# Fitting a nanobody to a charged and greasy helix

How do you cover a hydrophobic surface when charged groups sit in the middle of it? This site on Escherichia coli N5-carboxyaminoimidazole ribonucleotide mutase centres on a helix that mixes glutamates with nonpolar side chains. A binder must displace water from the greasy parts while leaving the carboxylates solvated or paired.

Every structure and binding outcome here comes from computation, not from experiment.

Target sequence: SSRNNPARVAIVMGSKSDWATMQFAAEIFEILNVPHHVEVVSAHRTPDKLFSFAESAEENGYQVIIAGAGGAAHLPGMIAAKTLVPVLGVPVQSAALSGVDSLYSIVQMPRGIPVGTLAIGKAGAANAALLAAQILATHDKELHQRLNDWRKAQTDEVLENPDPRGAA

Starting nanobody: QVQLVESGGGVVQPGRSLRLSCAASGFTSPPSIMGWYRQAPGKQRELVARIFLLFGYKNYADSVKGRFTISRDNSKNTMYLQMNSLKPEDTAVYYCAARIIGIGSDEQYYWGQGTQVTVSS

Structure prediction before any mutation:
């Protein structure tokens, strides 16, 4: 528990099977030292929990919600309809349509209720967390510096390993 | 049963190098973060280096930056700490640690038994 370090962001997903993807968002927040909450919230099997989660998000201190779902991926849009906390959606890859159904279920929100939508899969989960951190960093100098350090580490890694045939 | 077993500690002269190893076994879920901590007599345990396993991101204490390097051999499930240019202030018991990040607020932490590193002339 983190009584002295309350979560600033939430990561939610429709089922435990989405954790394989959404853990990429959680690890970004661990690297950046951003306190975060992780929870399964099924849009279709526990809709009352979904509405309760969304309606209490501001009171809980969440400044951004990252929501991942696959297939008929209704979780991000339903959360966004019940809170003003910004929602970033991650389309989880699905068996039938490889995540295209997930993507369209999330990105094609009607006018007036937006969901900022990231790439399908692990890259989208990671980038959702990075974007959430960038939003927070507009008013958080220390997080801003940690994001700069992350980018520098990424650049340095590529510069140190330029040969595509592998490094030692 | 989760086990973390450190090896490679010893007594060395200042300026020399040591390589610590941490062999990990018994995990039912893969760890998210692995790292090295150290504790000198009369002091609190402090982070030395850690690696975030999904991205390979590495994090070092300021006192060891440029001298120590953390790495991992995925094929042997082994983490290493290469310690160059050792100083007397690096003398401590070094612990391997692993952390599993789960859903909700539950986290699981695992520690090795430690290996002594002594740097003295």
């Amino acid at each position: 528990s983190s009584r002295n370090n309350p979560a600033r962001v939430a990561i939610v997903m429709g089922s435990k099977s989405d954790w394989a993807t959404m853990q990429f968002a959680a690890e970004i927040f661990e690297i950046l030292n951003v306190p975060h909450h992780v929870e399964v919230v099924s849009a279709h099997r526990t809709p009352d929990k979904l509405f309760s989660f969304a309606e209490s998000a501001e009171e809980n201190g969440y400044q951004v919600i990252i929501a991942g779902a696959g297939g008929a991926a209704h979780l991000p849009g339903m959360i966004a309809a019940k809170t003003l906390v910004p929602v970033l959606g991650v389309p989880v890859q699905s068996a039938a349509l490889s995540g295209v159904d997930s993507l369209y279920s999330i990105v094609q929100m009607p006018r007036g209720i937006p969901v900022g939508t990231l790439a399908i899969g692990k890259a989208g989960a990671a980038n959702a967390a990075l974007l959430a951190a960038q939003i927070l960093a507009t008013h958080d100098k220390e997080l801003h510096q940690r994001l700069n350090d992350w980018r520098k580490a990424q650049t340095d890694e590529v510069l140190e390993n330029p040969d595509p045939r592998g490094a030692a | 049963q989760v086990q973390l077993v450190e090896s490679g500690g010893g007594v060395v002269q200042p300026g020399r190098s040591l390589r610590l190893s941490c062999a990990a076994s018994g995990f039912t879920s893969p760890p998210s973060i692995m790292g090295w901590y150290r504790q000198a007599p009369g002091k609190q345990r402090e982070l030395v280096a850690r690696i975030f396993l999904l991205f390979g991101y590495k994090n070092y204490a300021d006192s060891v930056k440029g001298r120590f390097t953390i790495s991992r051999d995925n094929s042997k499930n082994t983490m290493y700490l290469q310690m160059n240019s050792l100083k007397p202030e690096d003398t401590a018991v070094y612990y391997c640690a692993a952390r599993i990040i789960g859903i909700g607020s539950d986290e699981q932490y695992y520690w090795g038994q430690g290996t002594q590193v002594t740097v003295s002339s």

Numbering is sequential along each chain, with no antibody scheme. Residues belong to the nanobody unless marked as the target's. Each round mutates the baseline, the best design so far.

## CDR3 and CDR2 around the helix

Round 1. G102 in CDR3 only grazes target W19 and V38. What does G102→K do?

Prediction: The modelled interface deteriorates, so glycine stays. The lysine finds no steady partner, although D106 gains a hydrogen bond to target S1. Contacts alone do not explain the loss.

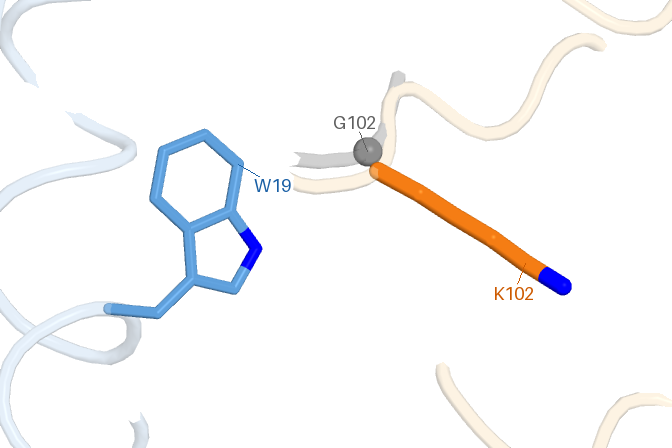
G102→K beside target W19, with the old residue gray, the new one orange and the target's residues blue. Throughout, dashed lines are the polar contacts of just the one model drawn; the text counts only contacts that most of the models share.

Round 2. F55 in CDR2 lies against target F24, E27, I28, I31 and A126, while R99 in CDR3 forms a salt bridge with target E30. What follows from F55→L + R99→K?

Prediction: The pair is expected to help slightly, and both enter the baseline. Leucine keeps the helix contacts but loses target A126, lysine preserves the bridge, and I33 now meets target E30. Smaller side chains may fit more easily, but neither can be credited alone.

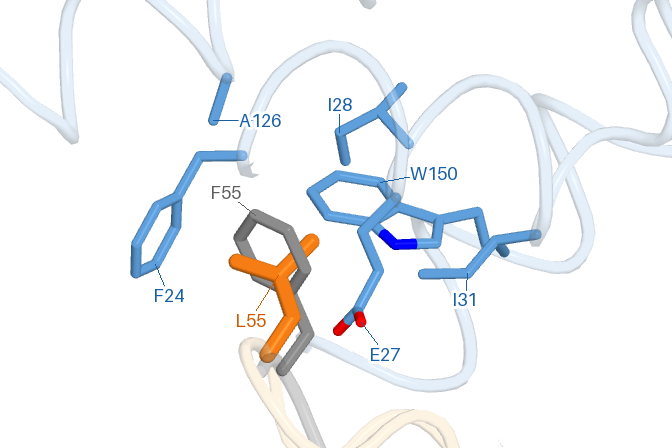
F55→L among target F24, E27, I28, I31, A126 and W150.

Round 3. G102 skims target W19 and V38, and Y109, also in CDR3, has no lasting contact. How does G102→K + Y109→E fare?

Prediction: The modelled interface holds about level, and neither is kept. K102 is again unpartnered, while E109 and E107 form salt bridges with target R3 and L55 loses target I31. The new bridges may offset the lysine's cost.

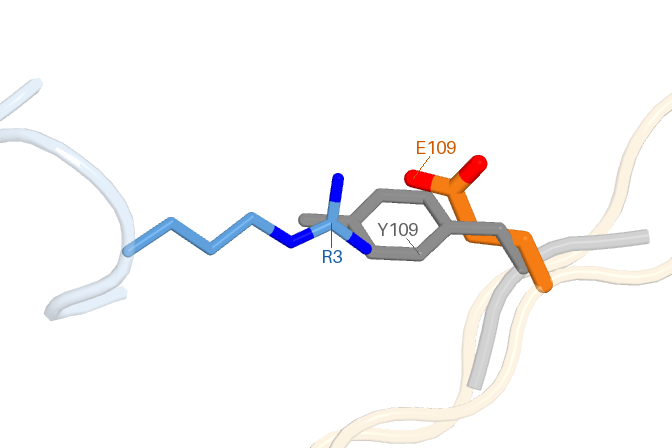
Y109→E with target R3.

## CDR1 and the neighbouring strand

Round 4. S32 in CDR1 just brushes target E27. What happens with S32→N?

Prediction: The modelled interface improves, and N32 joins the baseline. It hydrogen-bonds to target Q23, while I101 gains contact with target A26. The longer amide probably reaches a polar partner that serine cannot.

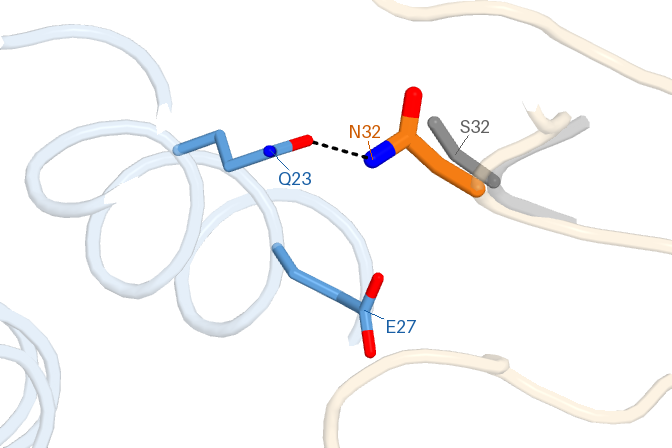
S32→N near target Q23 and E27.

Round 5. G104 in CDR3 makes a backbone-to-backbone hydrogen bond with V38 in a target strand. Does G104→N matter?

Prediction: Predicted binding is essentially unchanged, and glycine remains. The bond survives, as is reasonable for an interaction that uses no side-chain atoms.

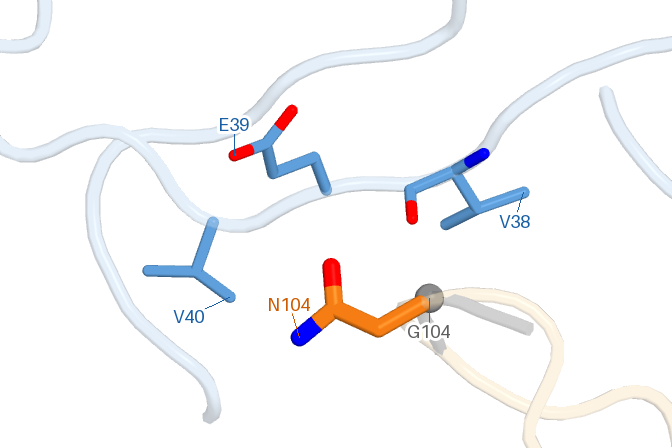
G104→N alongside target V38, E39 and V40.

## The face of the helix

Round 6. L55 rests on target F24, E27, I28 and I31. What about L55→M?

Prediction: The swap is expected to make little difference, so leucine stays. Methionine loses target I31, while the backbones of G104 and S105 hydrogen-bond to target R3. The patch seems to accept several hydrophobic shapes.

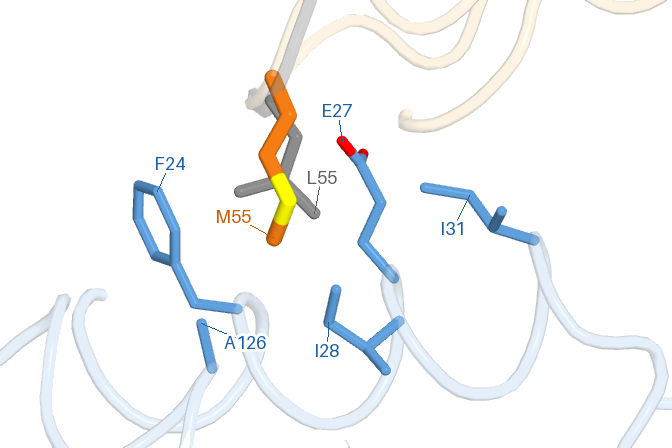
L55→M with target F24, E27, I28, I31 and A126.

Round 7. F52 in CDR2 covers target E27, E30 and I31. How does this partly acidic surface take F52→K?

Prediction: Predicted binding is greatly reduced, and the mutation is dropped. The nanobody can no longer be placed with confidence, so there are no new contacts to read. Presumably opposite charge cannot replace a ring lying across isoleucine and the glutamates' nonpolar stems.

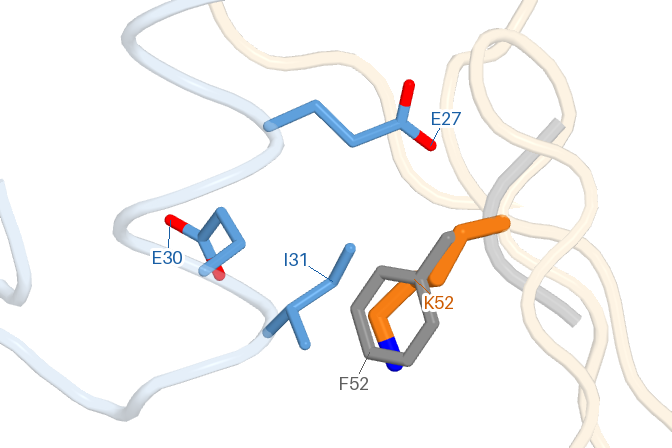
F52→K with target E27, E30 and I31.

Round 8. I101 in CDR3 touches target W19, A26 and E30. What does the isomer swap I101→L bring?

Prediction: Predicted binding is improved, and L101 is carried forward. It adds target E27 to the existing contacts, and I103 now reaches target K16. Moving the branch one carbon outward probably suits the helix surface better.

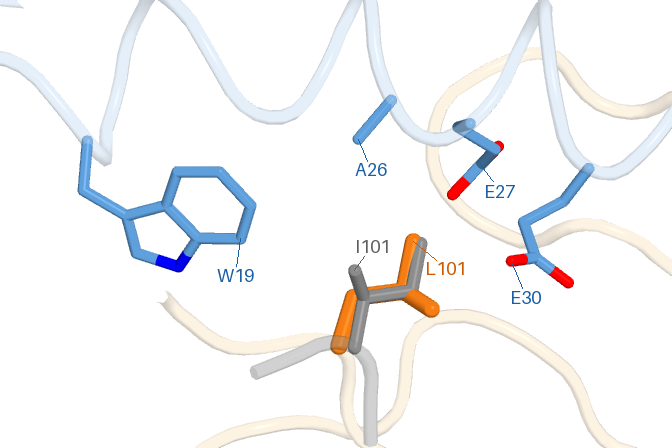
I101→L among target W19, A26, E27 and E30.

Round 9. L55 covers target F24, E27, I28 and I31, and L101 meets target W19, A26, E27 and E30. Where does L55→N + L101→I lead?

Prediction: The modelled interface deteriorates sharply, so both leucines stay. N55 adds a hydrogen bond to target E27 but loses target F24 and I31. I101 retains its partners, though I103 loses target K16. A polar amide probably suits the greasy patch poorly, but this round also undoes the previous gain, so the blame cannot fall on N55 alone.

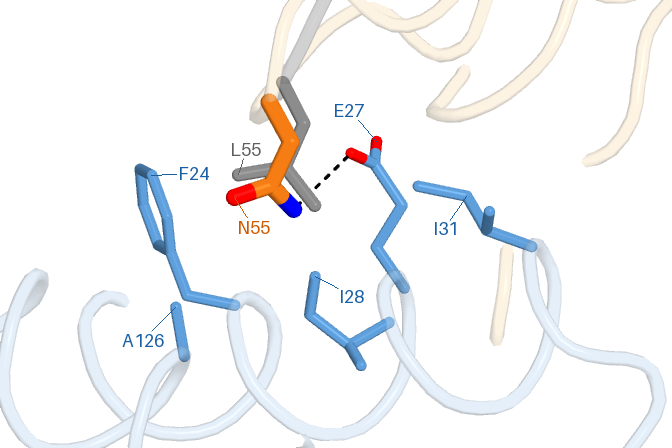
L55→N with target F24, E27, I28, I31 and A126.

Round 10. L54 in CDR2 nestles against target Q23, F24 and E27. What is the effect of L54→Y?

Prediction: It is expected to hurt badly and is discarded. Tyrosine keeps the backbone hydrogen bond to target E27 but stops packing against that residue. New contacts from Y37 to target S1 and from R50 to target E30 and N33 suggest that the bulky ring shifts the nanobody.

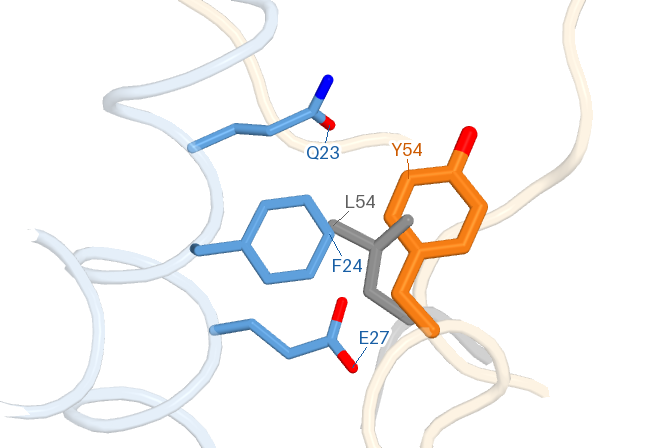
L54→Y beside target Q23, F24 and E27.

## The CDR2 patch and the CDR3 rim

Round 11. F52 lies across target E27, E30 and I31, while E107 in CDR3 sits near the like-charged target E30. What comes of F52→Y + E107→D?

Prediction: Predicted binding is about the same, and the baseline stands. Tyrosine keeps the ring's contacts, probably because it offers the same flat surface. D107 hydrogen-bonds to target S1 but remains close to target E30.

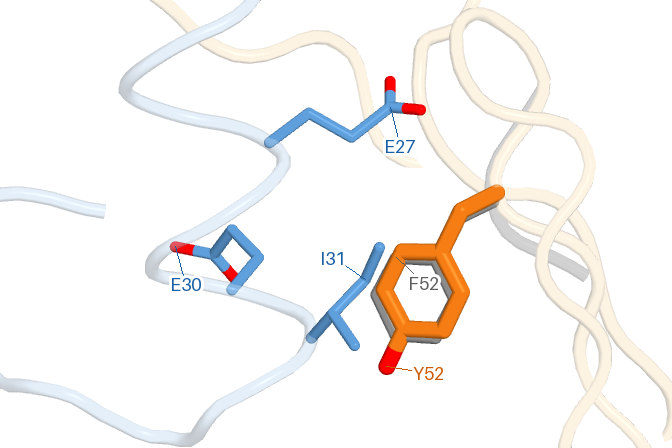
F52→Y against target E27, E30 and I31.

Round 12. E107 still holds its negative charge near target E30. Does neutralising it with E107→N change anything?

Prediction: The modelled interface is no better or worse to speak of, so E107 stays. Asparagine removes the like-charge pairing but makes no stable contact. Any repulsion is probably weak, perhaps screened by water.

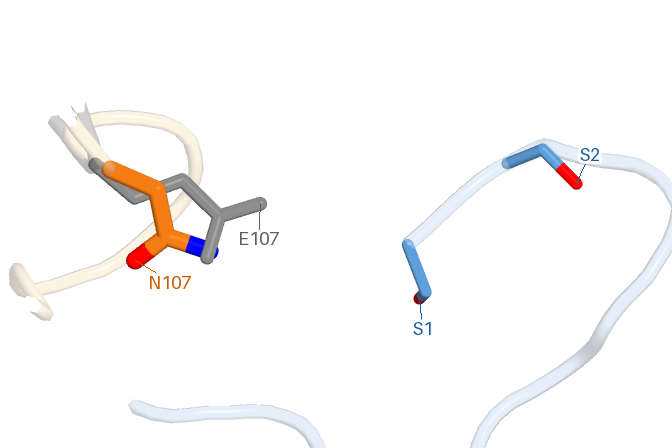
E107→N with target S1 and S2.

Round 13. G104 pairs with the backbone of target V38. How does G104→D play out?

Prediction: The expected effect is roughly neutral, and aspartate is not adopted. It lands near the like-charged target E39, yet the backbone bond persists. As with asparagine, the side chain seems secondary here.

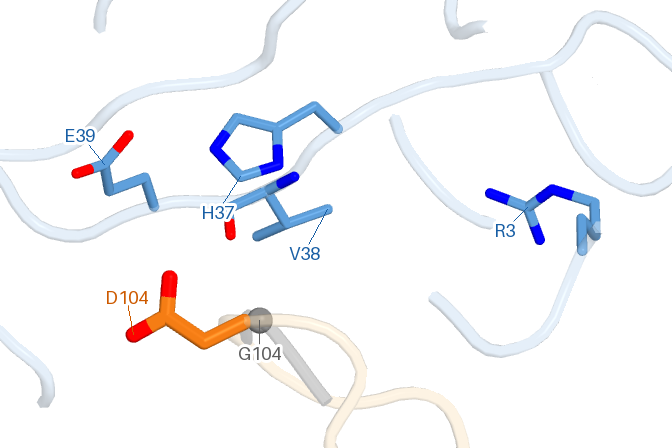
G104→D near target R3, H37, V38 and E39.

Round 14. I103 in CDR3 spans target K16, W19, V38, E39 and V40, and E107 neighbours target E30. What does I103→V + E107→D do?

Prediction: Predicted binding hardly moves, and neither is retained. Valine gives up target K16 and V40, while D107 stays near target E30. The remaining packing against target W19, V38 and E39 may be sufficient.

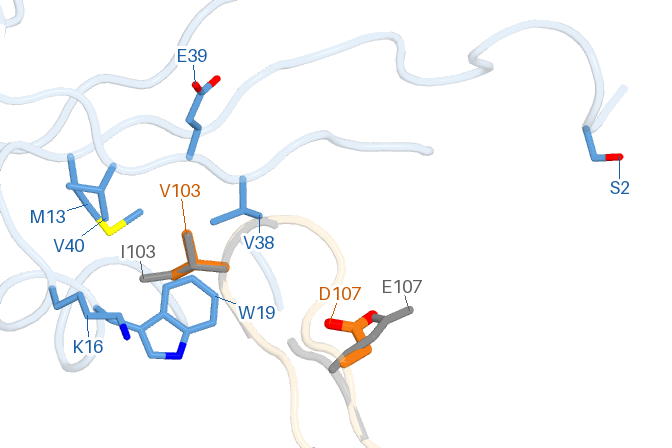
I103→V + E107→D with target residues including K16, W19, V38, E39 and V40.

Round 15. L53 in CDR2 makes only glancing contact with target E27, and Y109 has no steady partner. What about L53→K + Y109→N?

Prediction: The modelled interface deteriorates slightly, leaving the baseline in place. K53 hydrogen-bonds to target E27 through its backbone, with no salt bridge. N109 stays unengaged, and I103 loses target K16. That contact also disappears in neutral rounds, so the cause is unclear.

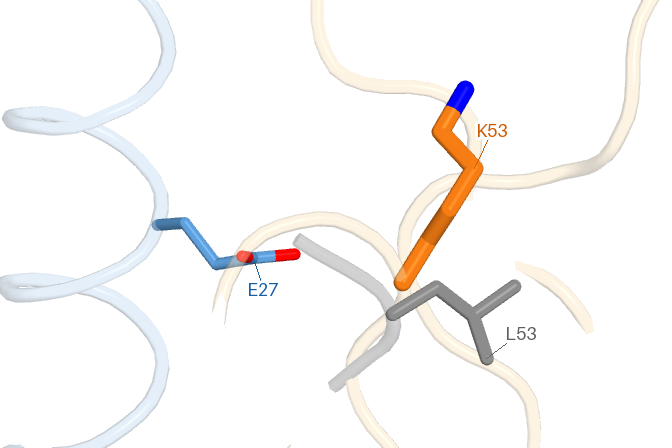
L53→K next to target E27.

Round 16. F52 covers target E27, E30 and I31, while Y109 remains free of steady contacts. How does F52→Y + Y109→E compare?

Prediction: Predicted binding is effectively unchanged, and the pair is set aside. Y52 again preserves the ring's contacts, E109 only brushes target R3, and K99 gains a hydrogen bond to target S1. Either aromatic appears acceptable at position 52.

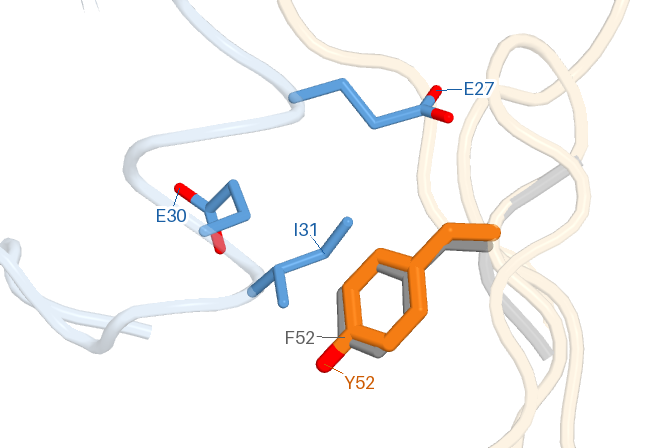
F52→Y with target E27, E30 and I31.

Round 17. Y57 in CDR2 bridges target I31 and another helix at target W150 and A153, while G102 grazes target W19 and V38. What results from Y57→L + G102→I?

Prediction: Predicted binding falls steeply, and both are rejected. L57 loses target A153, and I102 makes no firmer contact than glycine. Nearby, F52 loses target E27, and L55 loses target F24 and I31. The tyrosine may brace CDR2, or isoleucine may strain CDR3; this round cannot separate the two.

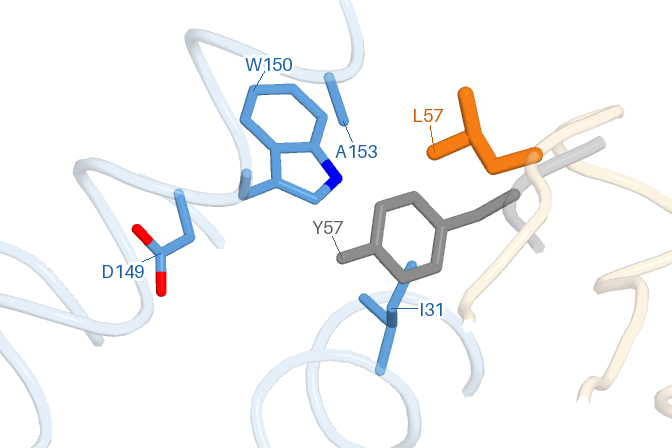
Y57→L among target I31, D149, W150 and A153.

## The whole interface

The best design carries S32→N + F55→L + R99→K + I101→L. Its interface is modelled with confidence, and its predicted binding is far better than the starting nanobody's.

Final sequence: QVQLVESGGGVVQPGRSLRLSCAASGFTSPPNIMGWYRQAPGKQRELVARIFLLLGYKNYADSVKGRFTISRDNSKNTMYLQMNSLKPEDTAVYYCAAKILGIGSDEQYYWGQGTQVTVSS

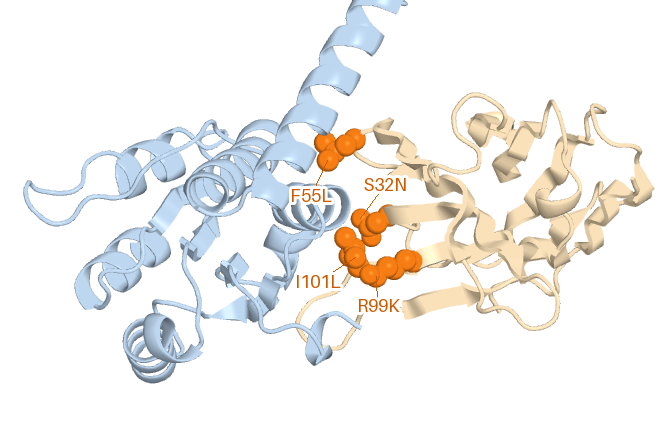
The final complex, with the target pale blue, the nanobody pale orange and side chains that differ from the start as orange spheres.

The predictions favor hydrophobic cover over the helix, acidic though it is. In CDR2 that means an aromatic at 52, leucine at 54, and a nonpolar residue such as leucine or methionine at 55, with the backbones of 54 and 55 hydrogen-bonding to target E27. Tyrosine at 57 is probably worth keeping for its reach to target W150 and A153. In CDR3, leucine is preferred to isoleucine at 101, a branched hydrophobe at 103 covers target W19 and the strand, and the backbone of 104 pairs with target V38.

Polar side chains are favored where they have specific partners: asparagine at 32 for target Q23 and, in the final model, target E27, and a positive charge at 99 for target E30. Adjusting charge at 104, 107 or 109 brings no clear net gain. The models argue against lysine at 52 or 102 and tyrosine at 54 and, less certainly because they come in paired mutations, against a polar residue at 55 or losing the ring at 57.